Scientist: The target is a DUF3906 family protein from Bacillaceae: MYYVYFETEPRLLHEGTKYNVEVPTRELQDQIANELEKYGEVFNVQKLDAPVDQFPVLTKETYKRNI

The starting antibody Fv is: VH: QVQLVQSGAEVKKPGSSVKVSCKASGGTLGNSPVSWVRQAPGQGLEWMGWIVPKSGITNYAQKFQGRVIITADESSNTAYMELNSLKSEDTAVYYCAKGEDEEFFGIPIPNFGEFSIWGQGTMVTVSS VL: DIVLTQTPLSLPVSLGDQASISCRSSQSLQSKRGKARLHWYLQKPGQSPKLLIYKVSFLYSGVPDRFSGSGSGTDFTLKISRVEAEDLGVYFCSQRDDDYTITFGAGTKLELK

Structure prediction before any mutation:
Amino acid sequence: MYYVYFETEPRLLHEGTKYNVEVPTRELQDQIANELEKYGEVFNVQKLDAPVDQFPVLTKETYKRNI
Amino acid sequence: QVQLVQSGAEVKKPGSSVKVSCKASGGTLGNSPVSWVRQAPGQGLEWMGWIVPKSGITNYAQKFQGRVIITADESSNTAYMELNSLKSEDTAVYYCAKGEDEEFFGIPIPNFGEFSIWGQGTMVTVSS
Amino acid sequence: DIVLTQTPLSLPVSLGDQASISCRSSQSLQSKRGKARLHWYLQKPGQSPKLLIYKVSFLYSGVPDRFSGSGSGTDFTLKISRVEAEDLGVYFCSQRDDDYTITFGAGTKLELK
Repeated sequence: MYYVYFETEPRLLHEGTKYNVEVPTRELQDQIANELEKYGEVFNVQKLDAPVDQFPVLTKETYKRNI
Repeated sequence: QVQLVQSGAEVKKPGSSVKVSCKASGGTLGNSPVSWVRQAPGQGLEWMGWIVPKSGITNYAQKFQGRVIITADESSNTAYMELNSLKSEDTAVYYCAKGEDEEFFGIPIPNFGEFSIWGQGTMVTVSS
Repeated sequence: DIVLTQTPLSLPVSLGDQASISCRSSQSLQSKRGKARLHWYLQKPGQSPKLLIYKVSFLYSGVPDRFSGSGSGTDFTLKISRVEAEDLGVYFCSQRDDDYTITFGAGTKLELK
């Protein structure tokens, strides 16, 4: 599994919320990282081989429930 | 897409105040800040401040600190800008503007500073 | 406050010309938290500004690919590969800093020779 780490600031200017996105391939990892860079208040996008501990891991199941 | 619809043109005397409204249509004000930007006749764009609609947090440009009050009313889906102690140099078109509200994996992502959505503008004329 | 200096202030062109507009900031726009928040707008007479390019180089939805943005640090450029009549108007750059304050450049008028 591959990961994309990112930070947001949905409500407060100086505070971000931190997330990992779990994807099955490097191709999807690249695609997700590139997509995230297009968002206005997305920060510190990183492609990783492991999730950053302590922060939520977003999966296909989480994505599907919001679509 | 959300549209921003502003109140009509105003003619004001020096020393008075003006309050311009900015109503979201086809959606809500959302999570992204609503900014106010003015443009004097034949001049450039000047940012005045913003408000985050849900929290009420504001940020004002230093030039307008103490003269501008920006508010939002979620129940009416409307943001407001009040400019006090008007002078003739405050004659301008006043715009509200905001970025789109985006979502990624169910996570709301607001946009600050890339104004993809603009109101039609409100002409405020300050003259004696 | 960060000052954005646009050059030229007026850019006379013929249709089909390549055009290049500069935006230079008084301090680096390199964000502590990612890509520079440097944006470009076009304002046609009697209209509200329209977003063209955001975060230096991303084209906003529906903007033709003859528009491009580039730059880093203090030096940013908007280019039009082949100017069309609908591209005429005033171009503004803007920035949002890490304290969430916003400033605009003075504008560049793209006009026919």

Colleague: All complexes and binding outcomes here are computed predictions, not measurements.

Scientist: I number each chain sequentially, marking antibody residues HC or LC and leaving target residues unmarked. HC E102, in CDR-H3, rests against Y39. With HC E102→Q, is binding tightened or loosened?

Colleague: Tightened, the prediction suggests, so the mutation stays. Glutamine keeps Y39 and hydrogen-bonds to the G40 backbone. Shedding negative charge near E41 may also help.

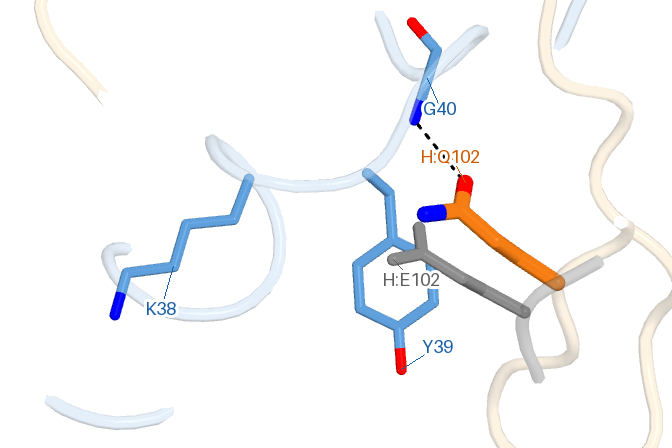
HC E102→Q near K38, Y39 and G40, with the old side chain gray, the new orange and target residues blue. These views use one predicted model apiece and draw its polar contacts as dashes; only those that persist from model to model count as bonds in the text.

Scientist: HC F105 touches V21, L58 and Y63. Would ordering HC F105→G give me a better binder?

Colleague: Yes, a better predicted binder, and it carries forward. The backbones of HC G105 and HC E103 hydrogen-bond to N66, while HC F104 takes over L58 and Y63. Removing the ring probably lets the loop settle closer.

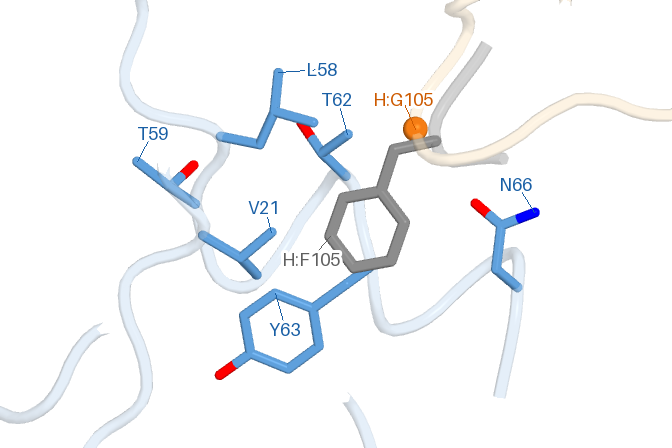
HC F105→G with target V21, L58, Y63 and N66.

Scientist: HC F104 nestles among F6, V21, I32, L36, Y39, L58, Y63 and N66. Is HC F104→Q worth pursuing?

Colleague: No, it is predicted to bind far worse. Glutamine retains only F6, V21 and L36, and HC G105 loses its bond to N66. This largely hydrophobic pocket seems to need a large nonpolar occupant.

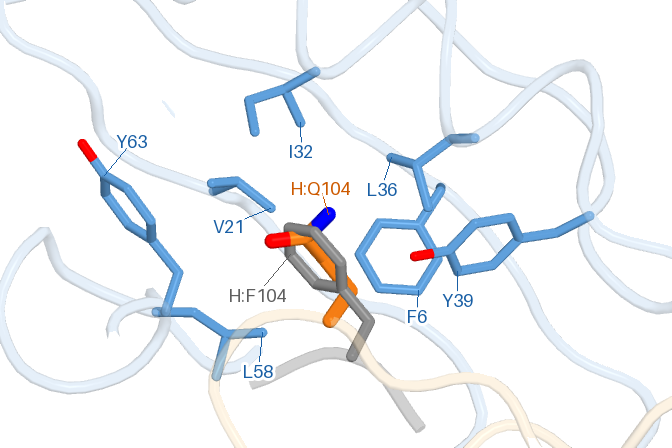
HC F104→Q amid target F6, V21, I32, L36 and Y63.

Scientist: HC I107 contacts Y19 and L58. LC R33, in CDR-L1, touches F43 and shares a backbone hydrogen bond with N44, while the LC D98 backbone, in CDR-L3, bonds to R11. Does HC I107→V/LC R33→N/LC D98→I tighten or loosen binding?

Colleague: It tightens modelled binding, giving the best design so far. Those contacts persist and LC N33 also leans on N44, though LC K55 lets go of G40. No single mutation can take the credit.

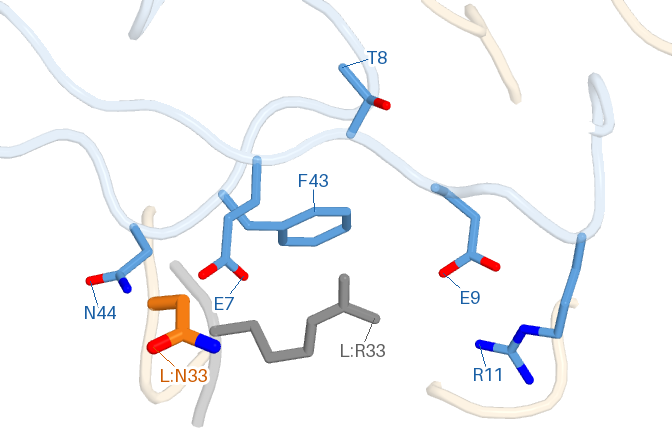
LC R33→N near target E9, F43 and N44.

Scientist: HC L29, in CDR-H1, has no lasting contact with the target. Would HC L29→F give me a better binder?

Colleague: No, an equivalent one is predicted, so leucine stays. Phenylalanine finds no stable partner either, which probably explains it.

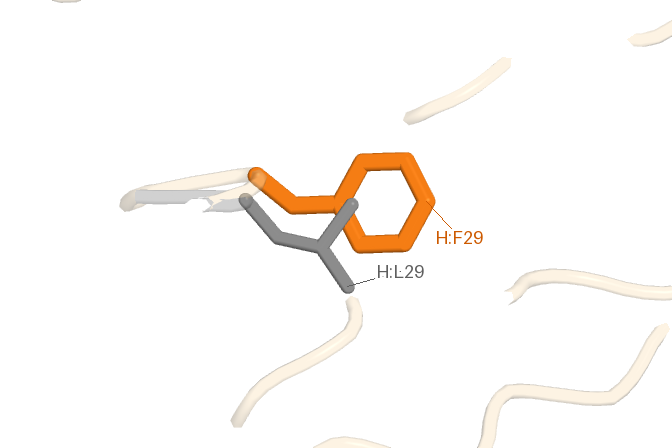
HC L29→F, with no target residue close enough to draw.

Scientist: HC I109, in CDR-H3, lies against Y39 and V42. Is HC I109→W worth pursuing?

Colleague: No, predicted binding is far worse. The complex is too uncertain to read contacts from, but tryptophan may simply be too bulky here.

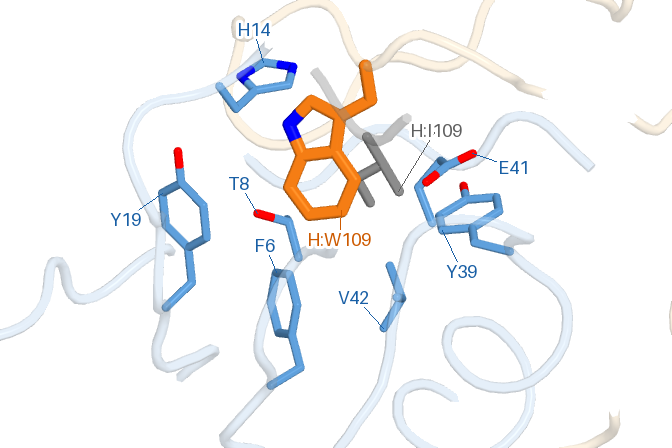
HC I109→W with target T8, Y39, E41 and V42.

Scientist: HC P33, in CDR-H1, touches L12. With HC P33→R, is binding tightened or loosened?

Colleague: Greatly loosened, by the look of the prediction. Arginine forms a salt bridge with E41, but the antibody shifts: HC W50 loses L12, and HC P108 and HC P110 lose L13. The charge pair apparently cannot repay the disturbed hydrophobic contacts.

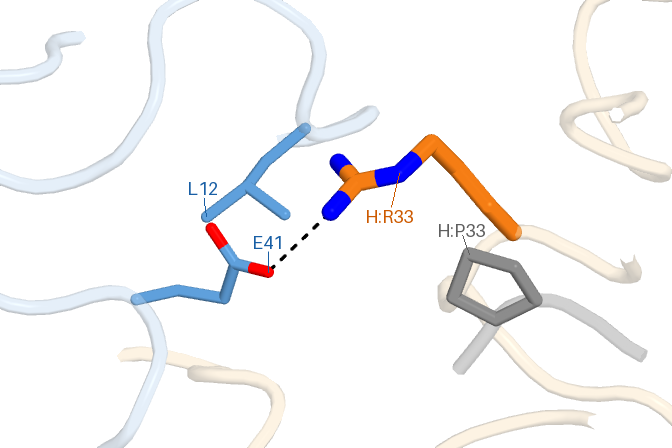
HC P33→R beside target L12 and E41.

Scientist: HC G105 bonds to N66, HC I109 meets Y39 and V42, and LC R96 forms a salt bridge with E41. Would ordering HC G105→R/HC I109→L/LC R96→Q improve on what I have?

Colleague: No, expect a far worse binder. HC R105 reaches L58 and Y63, while HC F104 loses Y63 and the backbone bonds to N66 disappear. HC L109 keeps its neighbours, and LC Q96 only hydrogen-bonds to E41. Crowding and the missing salt bridge could both contribute.

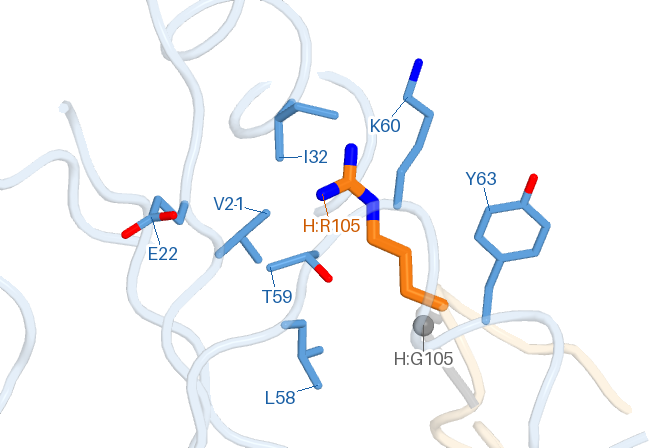
HC G105→R near target V21, L58, K60 and Y63.

Scientist: LC I98 bonds to R11 through its backbone. Is LC I98→E worth pursuing?

Colleague: Not for binding, which is predicted to be about unchanged, so isoleucine stays. A few contacts elsewhere drop away, but the R11 bond survives with aspartate, isoleucine or glutamate, suggesting the side chain matters little.

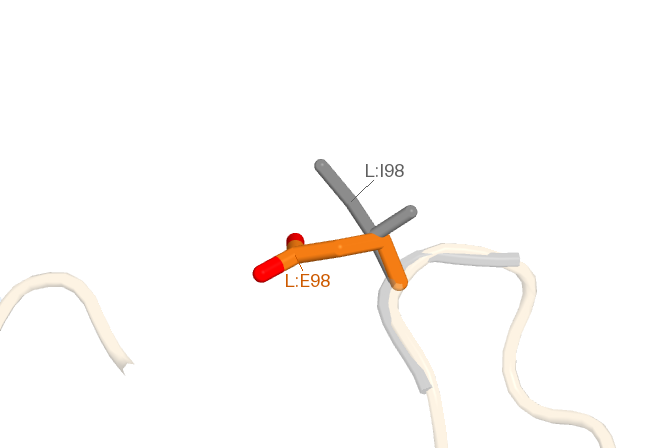
LC I98→E, with no target residue near enough to show.

Scientist: LC Y100, in CDR-L3, hydrogen-bonds to E9 and E41 and also touches R11 and L12. HC G105 still holds N66, and HC I109 meets Y39 and V42. Does HC G105→R/HC I109→V/LC Y100→L tighten or loosen binding?

Colleague: It loosens computed binding. The antibody shifts, HC R105 merely grazes the surface around L58, and HC V109 trades V42 for T8. LC L100 keeps E9, R11 and L12 but lacks tyrosine's hydrogen bonds. Losing those and the N66 bonds may hurt, though this trial cannot separate the causes.

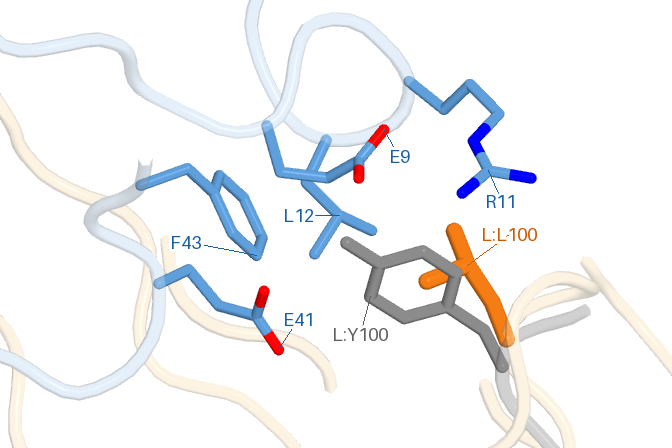
LC Y100→L with target E9, R11, L12 and E41.

Scientist: Take HC G105 alone, with its backbone bond to N66. Would HC G105→D give me a better binder?

Colleague: No, a far worse one in the prediction. Aspartate meets L58 and K60 and bonds to the T59 backbone, but it, HC E103 and HC F104 all lose contacts with N66. Together with the phenylalanine and arginine results, this suggests a side chain here obstructs the loop's approach.

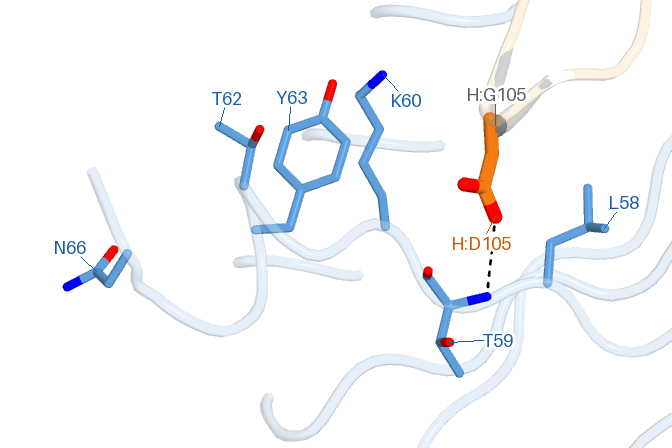
HC G105→D near target L58, T59, K60 and N66.

Scientist: HC F112, in CDR-H3, leans on L12. Is HC F112→L worth pursuing?

Colleague: Yes, it is predicted to bind better and becomes the best design so far. Leucine keeps L12 and adds E41. HC I109 gains T8 and LC K55 regains G40, although LC N33 slips from F43 and N44. The smaller side chain may allow a snugger fit.

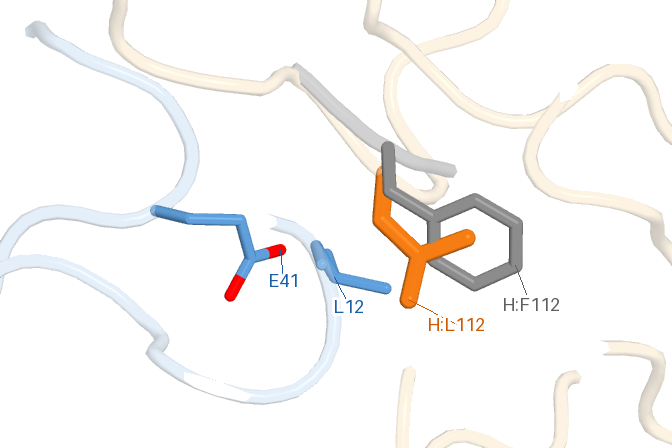
HC F112→L beside target L12 and E41.

Scientist: HC Q102 touches Y39 and bonds to G40, LC K32 contacts N44, and LC N33 just brushes F43, N44 and V45. With HC Q102→F/LC K32→R/LC N33→Y, is binding tightened or loosened?

Colleague: Loosened greatly, as modelled. HC F102 keeps Y39 without the G40 bond, LC R32 has no consistent partner, and LC Y33 meets F43. HC E103 also loses hydrogen bonds to Y39 and N66. The polar losses probably matter, but no mutation can be blamed alone.

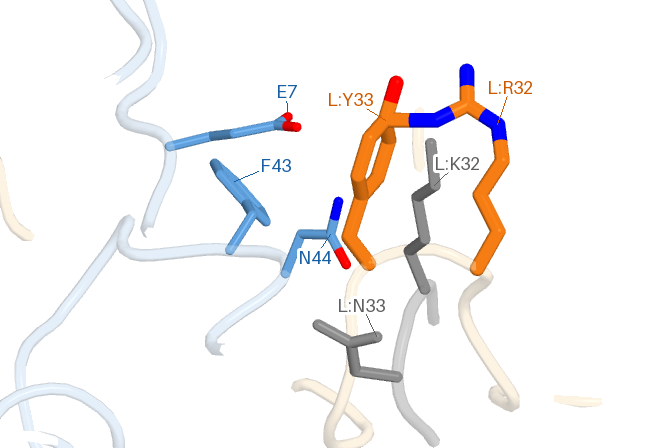
LC K32→R/LC N33→Y near target E7, F43 and N44, with the old binder laid onto the new pose.

Scientist: HC W50, in CDR-H2, sits against L12. Would ordering HC W50→F give me a better binder?

Colleague: No, a worse one is expected. Phenylalanine still reaches L12, but HC I109 loses T8 and LC R96 sits less closely against E41. Perhaps the larger ring supports neighbouring loops; the contacts don't settle it.

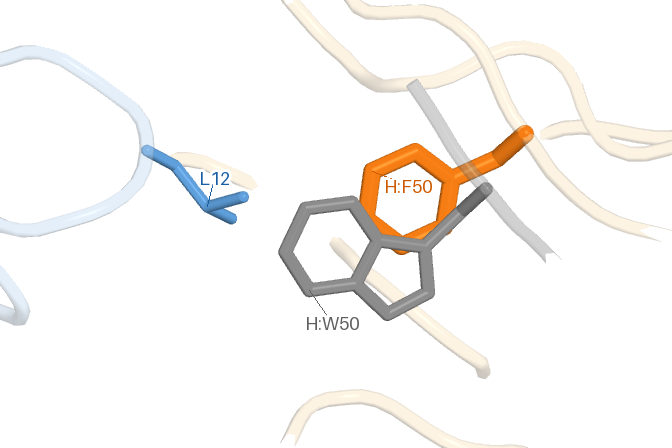
HC W50→F beside target L12.

Scientist: LC N33 skims F43, N44 and V45, and framework residue LC Y54 touches K38. LC K55, in CDR-L2, bonds to the backbones of E37, Y39 and G40. Is LC N33→G/LC Y54→R/LC K55→R worth pursuing?

Colleague: No, it is predicted to bind worse. LC G33 only grazes E37, and LC R54 bonds to the K38 backbone. LC R55 keeps E37 and Y39, but both it and HC Q102 lose their G40 bonds. The arginines may fit this stretch poorly, though neither is tested alone.

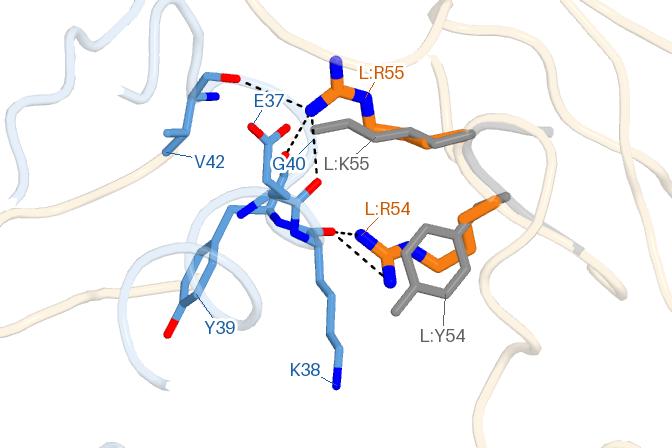
LC Y54→R/LC K55→R with target E37, K38, Y39 and G40.

Scientist: HC Q102 rests on Y39 and bonds to the G40 backbone. Does HC Q102→E tighten or loosen binding?

Colleague: It sharply loosens predicted binding. Glutamate keeps Y39 but cannot donate a hydrogen bond to G40, which supports the idea that a neutral amide suits this spot.

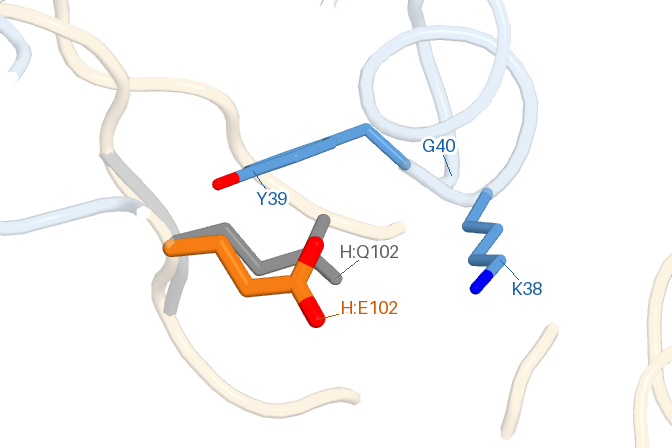
HC Q102→E near target K38, Y39 and G40.

Scientist: Which design is best overall?

Colleague: The one carrying HC E102→Q/HC F105→G/HC I107→V/HC F112→L/LC R33→N/LC D98→I. Its interface is confidently modelled, and it is predicted to bind far better than the start: VH: QVQLVQSGAEVKKPGSSVKVSCKASGGTLGNSPVSWVRQAPGQGLEWMGWIVPKSGITNYAQKFQGRVIITADESSNTAYMELNSLKSEDTAVYYCAKGEDQEFGGVPIPNLGEFSIWGQGTMVTVSS VL: DIVLTQTPLSLPVSLGDQASISCRSSQSLQSKNGKARLHWYLQKPGQSPKLLIYKVSFLYSGVPDRFSGSGSGTDFTLKISRVEAEDLGVYFCSQRDIDYTITFGAGTKLELK

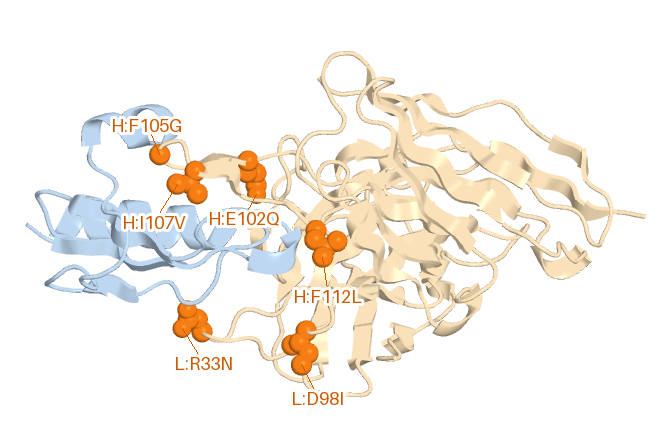
The final complex, with the target pale blue, the binder pale orange and side chains that differ from the start as orange spheres.

Scientist: What does this target want from a binder?

Colleague: The predictions favor an interface led by CDR-H3: an aromatic HC F104 in the hydrophobic pocket, HC G105 letting the backbone approach N66, and the HC Q102 amide bonding to G40. They favor moderately sized aliphatic side chains at HC I109 and HC L112, with HC P33 and HC W50 against L12. LC K55, LC R96 and LC Y100 supply polar contacts that look worth keeping, though that evidence comes from combined mutations. Avoid a polar replacement for HC F104, a side chain at HC 105, a large ring at HC 109, negative charge at HC 102, and salt bridges gained at the expense of the L12 and L13 patch.